The binder covers a mostly helical surface, with adjoining loops and a short strand, on a DUF4332 domain-containing protein from Candidatus Woesearchaeota.

Target sequence: MNILKINTLAEAEKAMKEIGVSTEGIEQMKKKAIHKVIKLKGLDIRAANILKQQILSIGGDLACSKKASMLKGNKTDAILMGTLKQYEQLIPKLEKQPYGLQKIKEKLKSILI

The starting design is a 63-residue minibinder: GMTRKEVIDKVVELIKNGEEQEAAKMIDENKSKLTEKDTMFLQILLMFADEGMTEEDARKFLQ

The predicted pose of the binder on its target:
Amino acid sequence: MNILKINTLAEAEKAMKEIGVSTEGIEQMKKKAIHKVIKLKGLDIRAANILKQQILSIGGDLACSKKASMLKGNKTDAILMGTLKQYEQLIPKLEKQPYGLQKIKEKLKSILI
Amino acid sequence: GMTRKEVIDKVVELIKNGEEQEAAKMIDENKSKLTEKDTMFLQILLMFADEGMTEEDARKFLQ
């Protein structure tokens, strides 16, 4: 087995094409090969709770400080972790969510372009 | 289907067993059976499970 260095969709497509994955298969799977770690600043704690639950449900994760979350002000920084495919799946789950999640949704869309 | 209590008990058990994806799915799929307080309790417990959050601590978080 060999560990591949795949950082872009083009690199993922090339690797999959070289082993004979179909064009349809590549389109469905290439976003699963690209992992992005996203720092979110000043997030409402209720938004962080919703994001954590939603990203976990599709196999990604979110980290935030327990200590910072227990302080007054209802704000926390967070680290969102997932593949581009998971972020694509996350976007519709945020469509009607409150607490500033509409802005997060739009930022995620821009990452997928 | 599962009752409100059964959903809460199952989600707590999944979290304790480290089955966080399944716990998150169960909350999402059973949202209509849960109160807003139930959902927030389970979300906080899920958020900090890896840092030793207890049910008692999660309830304090909601006060």
């Amino acid at each position: 087995m060999n560990i591949l260095k795949i950082n872009t969709l083009a690199e993922a497509e090339k690797a999959m094409k070289e082993i004979g994955v179909s064009t349809e298969g590549i389109e469905q799977m290439k976003k699963k090969a690209i992992h992005k770690v996203i720092k979110l600043k000043g997030l409402d704690i209720r938004a962080a709770n919703i994001l954590k639950q939603q990203i976990l449900s599709i196999g990604g994760d979110l980290a935030c400080s327990k200590k910072a979350s227990m302080l007054k002000g209802n704000k926390t920084d967070a680290i969102l972790m997932g593949t581009l495919k998971q972020y694509e799946q996350l976007i519709p789950k945020l469509e009607k969510q409150p607490y500033g999640l509409q802005k997060i949704k739009e930022k995620l869309k821009s990452i997928l372009i | 289907g599962m009752t409100r209590k059964e959903v809460i008990d199952k989600v707590v058990e999944l979290i304790k067993n480290g089955e966080e994806q399944e716990a998150a799915k169960m909350i999402d799929e059973n949202k209509s059976k849960l109160t807003e307080k139930d959902t927030m309790f389970l979300q906080i417990l899920l958020m900090f499970a890896d840092e030793g959050m207890t049910e008692e601590d999660a309830r304090k978080f909601l006060q």

All structures and effects here come from computer predictions assessed at the interface, not from measurements. Each round alters the parent, the best design so far. Substituted residues belong to the binder, and the partners they touch belong to the target.

Q: Binder Glu20 rests on target Leu56 near the like-charged Asp61, while Glu51 grazes Cys64 and Lys66. Is lysine in place of Glu20, with proline in place of Glu51, a good idea or a bad one?

A: A bad one; predicted binding drops sharply, and no reliable pose emerges. Lysine could in principle relieve the repulsion, but proline restricts the backbone, and their effects cannot be separated.

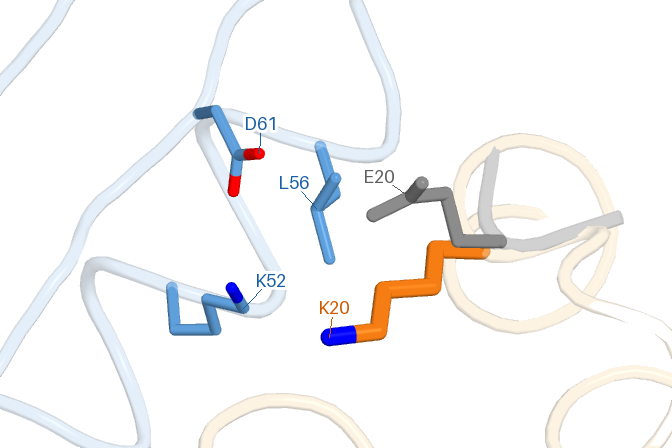
Lysine in place of Glu20, overlaid on the parent's pose near target Lys52, Leu56 and Asp61, with the old side chain gray, the new one orange and target residues blue. Each close-up shows one of several predicted models, with close polar atoms joined by dashes; the discussion ignores those that don't recur across predictions.

Q: Ala24 nestles against target Gln53, Leu56 and Ser57; Gln43 touches Asn49 and hydrogen-bonds to Gln53. Should leucine in place of Ala24, with threonine in place of Gln43, be a worry?

A: Yes, binding is predicted to worsen greatly. The pose is uncertain, but leucine may crowd a snug site, and threonine may not reach Gln53.

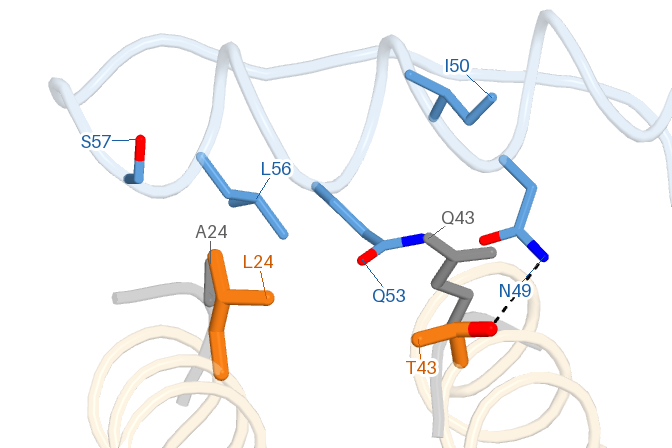
Leucine at 24 and threonine at 43, with target Asn49, Gln53, Leu56 and Ser57.

Q: Gln21 lies against target Ser57 and hydrogen-bonds to its backbone; Leu46 rests on Leu56. Would threonine in place of Gln21, with phenylalanine in place of Leu46, make a stronger or weaker candidate?

A: Much weaker, the model suggests, with no dependable placement. The aromatic ring may fit poorly where leucine sat, or threonine may be too short.

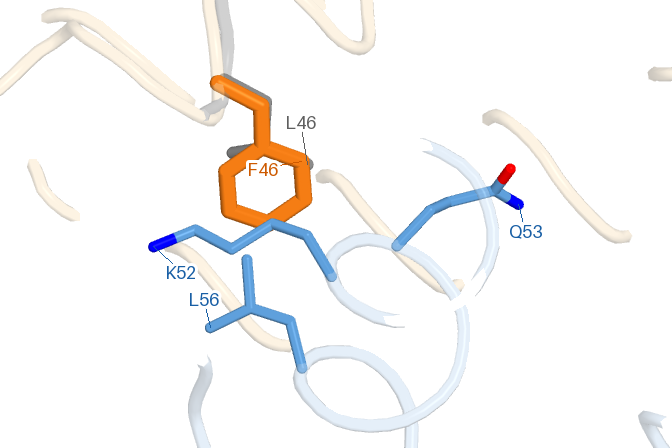
Phenylalanine in place of Leu46, overlaid on the parent's pose beside target Lys52, Gln53 and Leu56.

Q: Gln21 and Ala24 both meet target Ser57. Is binding lower or higher with aspartate in place of Gln21 and lysine in place of Ala24?

A: Lower, as computed, and the binder finds no convincing position. Charges pressed against this uncharged patch could be costly to strip of water.

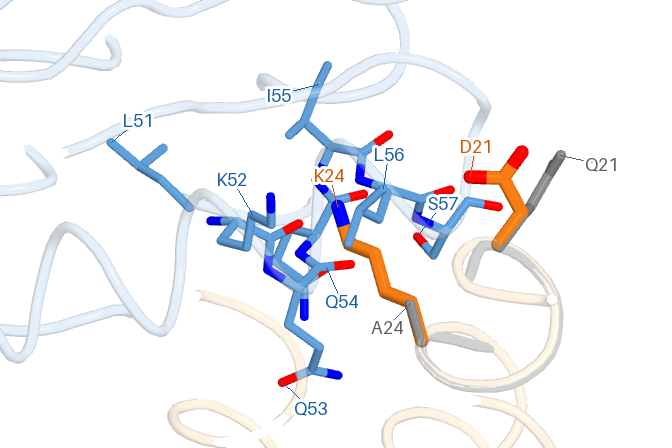
Aspartate at 21 and lysine at 24, overlaid on the parent's pose along target Leu51 to Ser57.

Q: Gln43 bonds to target Gln53, and Leu46 leans on Leu56. Does histidine in place of Gln43, with methionine in place of Leu46, reduce binding?

A: Yes, the predicted reduction is large, and the complex is unresolved. Histidine may miss glutamine's hydrogen-bond geometry, while flexible methionine may pack less firmly.

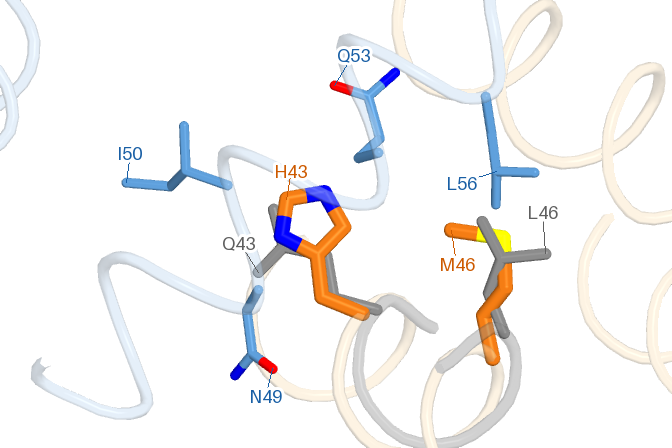
Histidine at 43 and methionine at 46, with target Asn49, Ile50, Gln53 and Leu56.

Q: Ala24 and Gln43 both contact target Gln53. Serine in place of Ala24, methionine in place of Gln43: good idea or bad?

A: Bad; modelled binding falls, without a trustworthy pose. Serine may bury an unpaired hydroxyl, and methionine lacks glutamine's hydrogen-bonding amide.

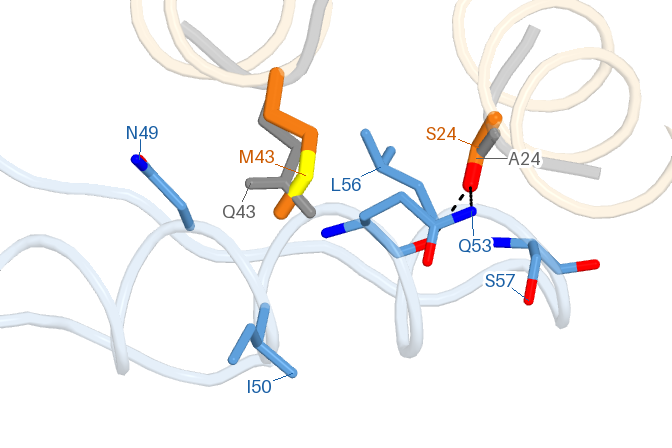
Serine at 24 and methionine at 43, with target Asn49, Gln53, Leu56 and Ser57.

Q: Glu36 has no lasting partner, while Leu46 touches target Leu56. Is asparagine in place of Glu36, with methionine in place of Leu46, cause for concern?

A: Yes, binding is expected to suffer, and placement is unreliable. Methionine at 46 is the likelier culprit because that position meets the target, though it is not tested alone.

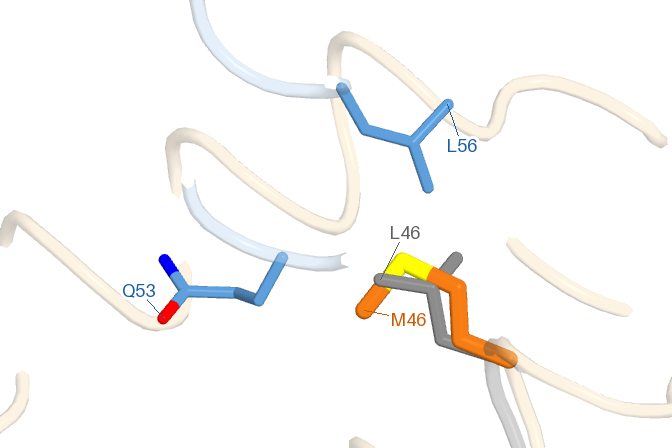
Methionine in place of Leu46, with target Gln53 and Leu56.

Q: Gln21 meets target Ser57, and Ile27 lies on Gln53. Would tryptophan in place of Gln21, with leucine in place of Ile27, be stronger or weaker?

A: Weaker in the prediction, which settles on no firm pose. Tryptophan is the more drastic change and may suit this polar spot poorly.

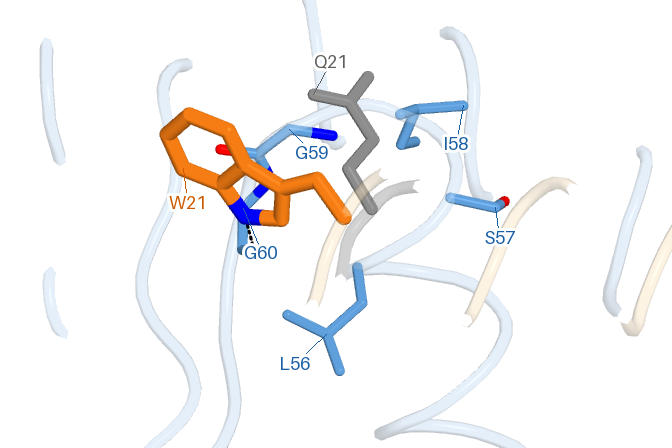
Tryptophan in place of Gln21, with target Leu56 to Gly60.

Q: Gln43 contacts target Asn49 and Gln53; Phe61 lies on Ser69 and Met70. Is binding lower or higher with arginine in place of Gln43 and tyrosine in place of Phe61?

A: Neither; it is predicted to be essentially the same, so the parent stays. Arginine keeps the Gln53 hydrogen bond and also touches Ile50, while tyrosine adds a bond to the Ser69 backbone. Binder Met47 loses target Leu62. A long hydrogen-bond donor seems acceptable at 43.

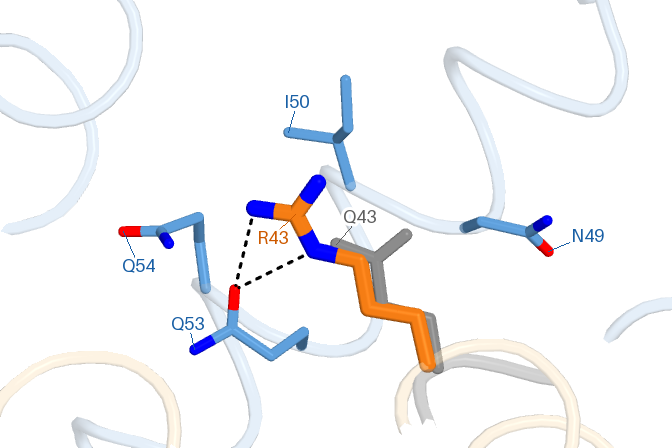
Arginine in place of Gln43, with target Asn49, Ile50, Gln53 and Gln54.

Q: Ile27 touches target Gln53, and Phe48 covers Cys64, Ser65 and Lys66. Does valine in place of Ile27, with leucine in place of Phe48, reduce binding?

A: No, computed binding holds, and the parent is retained. Valine still reaches Gln53, and leucine shifts to Ser69. Nearby contacts reshuffle, including loss of Gln21's bond to Ser57. Both positions seem to tolerate smaller hydrophobic groups.

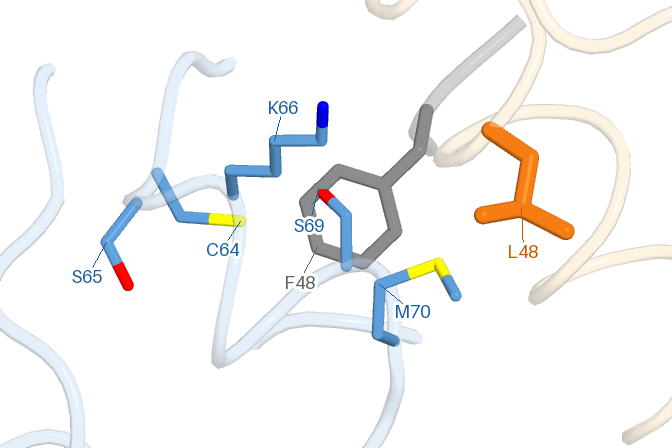
Leucine in place of Phe48, with target Cys64, Ser65, Lys66, Ser69 and Met70.

Q: Val12 has no regular target contact, and Ile44 only brushes Asn49. Isoleucine in place of Val12, leucine in place of Ile44: good idea or bad?

A: Neither, really; predicted binding stays steady, and neither is kept. Leucine merely skims Asn49 and Met70. Gln21's bond to Ser57 disappears again, suggesting it is dispensable.

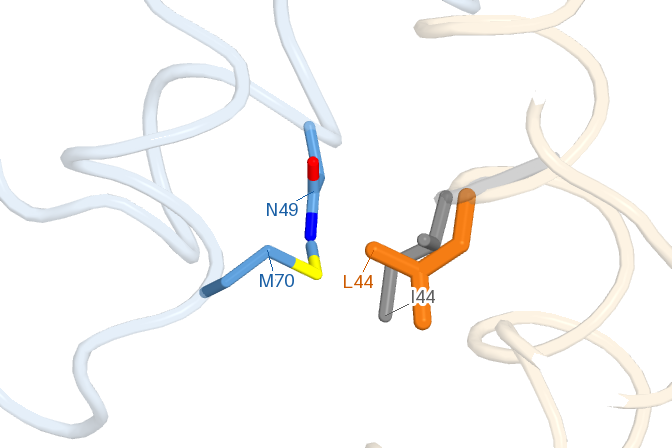
Leucine in place of Ile44, with target Asn49 and Met70.

Q: Lys25 rests on target Ser57, while Met40 has no steady partner. Should valine in place of Lys25, with glutamate in place of Met40, be a worry?

A: No, the pair is predicted to enhance binding, and both enter the parent. Valine still touches Ser57 and glutamate finds no steady partner, so the contacts do not explain the gain.

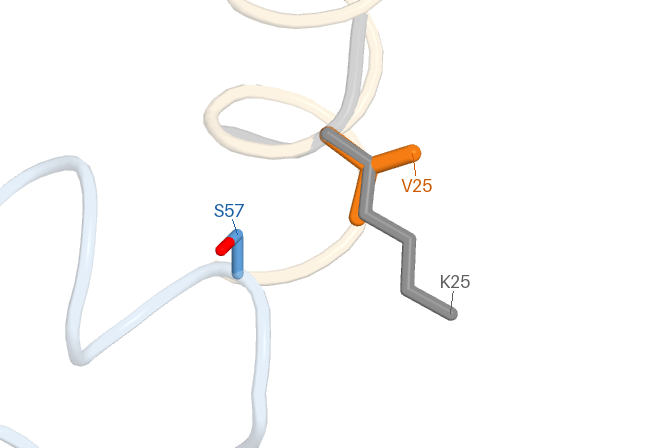
Valine in place of Lys25, with target Ser57.

Q: Ile44 skims target Asn49, and Phe61 now rests on Met70. Would histidine in place of Ile44, with tryptophan in place of Phe61, be stronger or weaker?

A: Much stronger, by prediction, and both are carried forward. Histidine hydrogen-bonds to Asn49 and the Ser69 backbone, while tryptophan spreads over Arg46, Leu71 and Lys72. Binder Phe48 also gains target Ile45. A polar ring bridging helix residues and a broader aromatic surface could both help, so the credit stays with the pair.

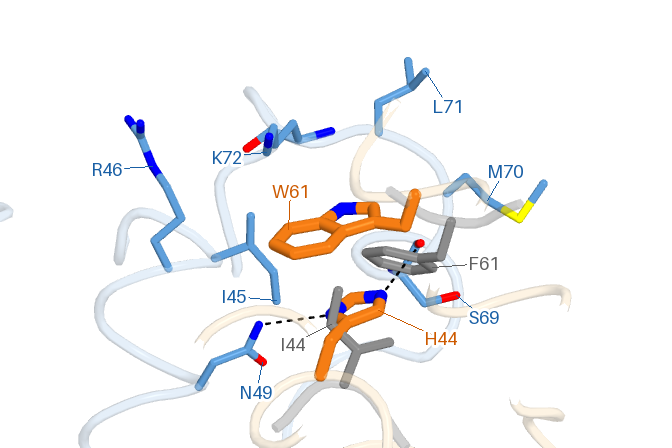
Histidine at 44 and tryptophan at 61, with target Arg46, Asn49, Ser69, Leu71 and Lys72.

Q: Gln21 touches target Ser57, and His44 links Asn49 with Ser69. Is binding lower or higher with methionine in place of Gln21 and arginine in place of His44?

A: Far lower in the model, with no credible pose. Arginine may be too long to reproduce histidine's bridge, though methionine could also contribute.

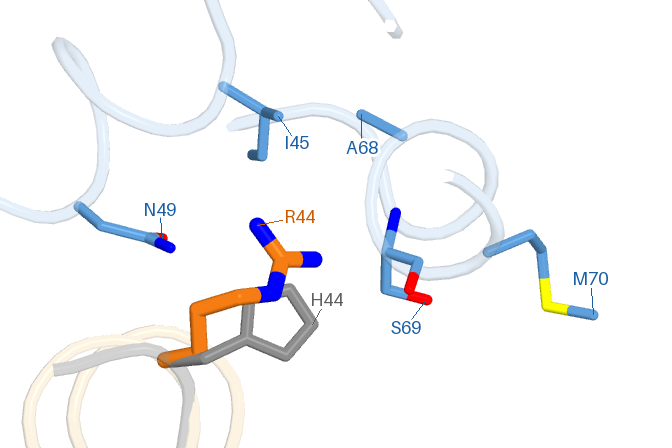
Arginine in place of His44, overlaid on the parent's pose near target Ile45, Asn49, Ser69 and Met70.

Q: His44 bonds to target Asn49 and Ser69, and Glu51 lies against Lys66. Does glycine in place of both His44 and Glu51 reduce binding?

A: Yes, a reduction is predicted. Gly44 scarcely reaches Asn49, and binder Phe48 and Trp61 lose some packing. Gly51 gains a backbone hydrogen bond to Lys66, and binder Asp50 a salt bridge to Lys52, but these apparently cannot offset the missing histidine and a more flexible backbone.

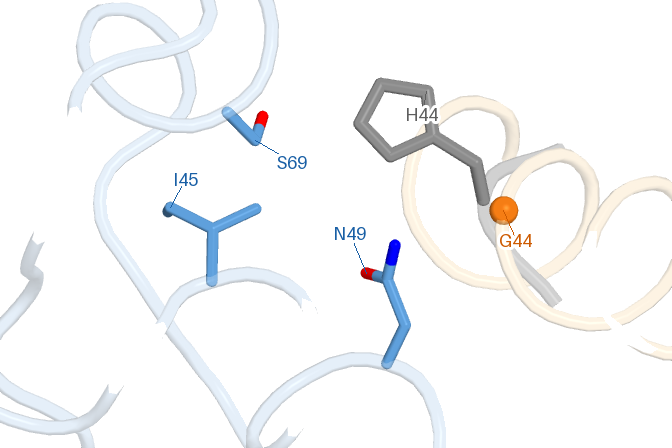
Glycine in place of His44, with target Ile45, Asn49 and Ser69.

Q: Glu20 sits on target Leu56 near Asp61; Glu40 now grazes Lys72 and Tyr99. Asparagine in place of Glu20, lysine in place of Glu40: good idea or bad?

A: Bad; expected binding declines. Asparagine keeps Leu56 without the repulsion, but binder His44 loses Ser69 and Trp61 loses Leu71. Lys40 grazes only Tyr99, and its positive charge may be unwelcome near target Lys72.

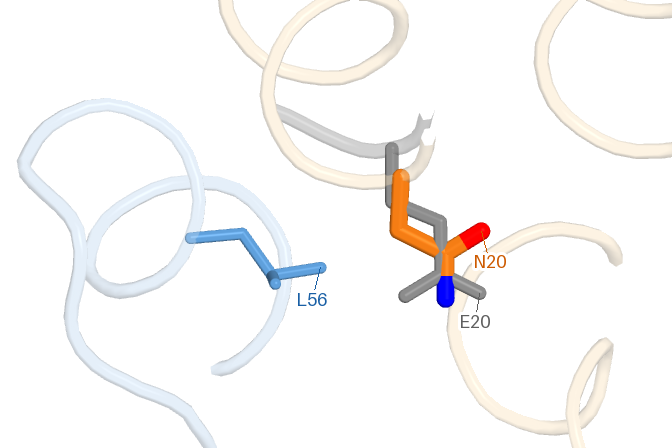
Asparagine in place of Glu20, with target Leu56.

Q: Glu20 neighbors target Leu56 and Asp61; Gln43 lies along Asn49 and Ile50 and bonds to Gln53. Is arginine in place of Glu20, with methionine in place of Gln43, cause for concern?

A: Yes, binding is predicted to worsen markedly. Arginine forms a salt bridge with Asp61 but approaches the positive Lys52. Methionine keeps the packing without the Gln53 hydrogen bond, and binder Asp28 loses its bond to Gln54. The new bridge seems a poor trade for this polar network.

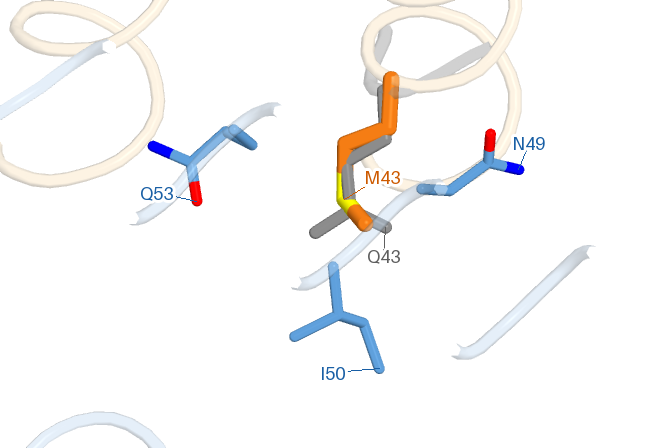
Methionine in place of Gln43, with target Asn49, Ile50 and Gln53.

Q: Lys31 just reaches target Gln97, and Leu46 fits against Gln53 and Leu56. Would tyrosine in place of Lys31, with tryptophan in place of Leu46, be stronger or weaker?

A: Much weaker, as modelled, and the pose is in doubt. Every variant replacing Leu46 has lost ground, suggesting that leucine's shape matters, although each carries another substitution.

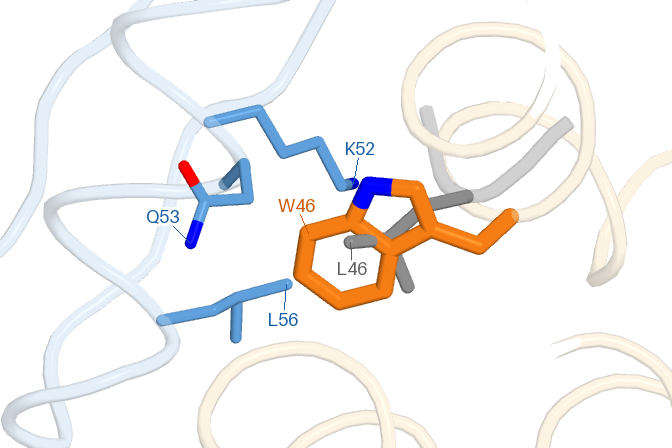
Tryptophan in place of Leu46, with target Lys52, Gln53 and Leu56.

Q: Met47 contacts target Ala48, Asn49, Lys52, Leu62 and Cys64, and Glu51 touches Lys66. Is binding lower or higher with asparagine in place of Met47 and alanine in place of Glu51?

A: Higher, by prediction, and both are kept. Asparagine gives up much of the packing but hydrogen-bonds to Asn49 and still touches Lys52. Alanine stays against Lys66 and adds a backbone hydrogen bond to it. These bonds may outweigh the lost hydrophobic contact, though neither substitution is isolated.

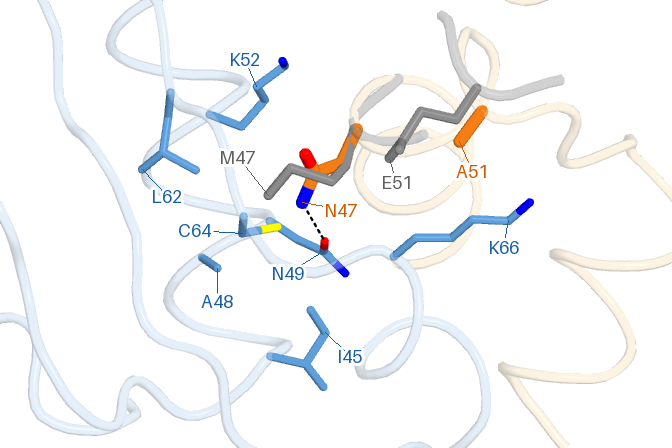
Asparagine at 47 and alanine at 51, with target Ala48, Asn49, Lys52, Cys64 and Lys66.

That variant is the best overall, with a confidently modelled interface and much better predicted binding than the start. It carries Val25, Glu40, His44, Asn47, Ala51 and Trp61.

Final sequence: GMTRKEVIDKVVELIKNGEEQEAAVMIDENKSKLTEKDTEFLQHLLNFADAGMTEEDARKWLQ

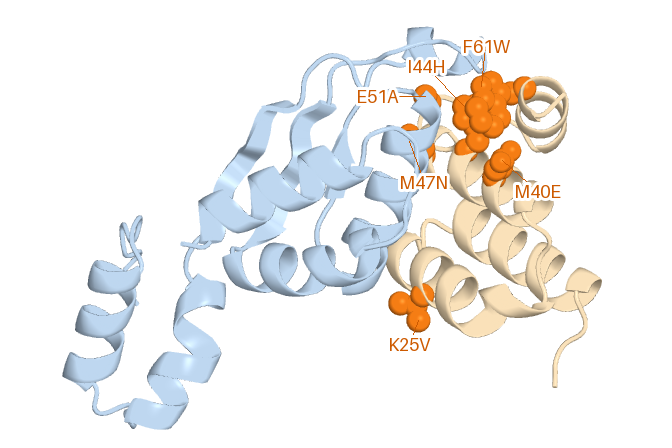
The final complex, with the target pale blue, the binder pale orange and side chains that differ from the start shown as orange spheres.

Because substitutions come in pairs, preferences at single positions remain inferences. Along the target's central helix, the predictions favor polar partners: a long donor such as Gln43 for target Gln53, His44 and Asn47 for Asn49, and Asp28 for Gln53, Gln54 and Lys93. Around target Leu56 and Ser57, they favor the close fit of binder Ala24 and Leu46, flanked by Gln21 and Val25.

On the neighboring surface, they favor a hydrophobic side chain at binder position 48, a small one at 51 with its backbone bonded to target Lys66, and a broad aromatic at 61 against Arg46, Leu71 and Lys72. They disfavor enlarging Ala24, replacing Leu46 or Gln21, removing the hydrogen bonds at 43 or 44, and placing proline at 51. Even binder Glu20, despite its like-charged neighbor, appears best left alone, since every variant that neutralizes or reverses it is predicted to bind less well.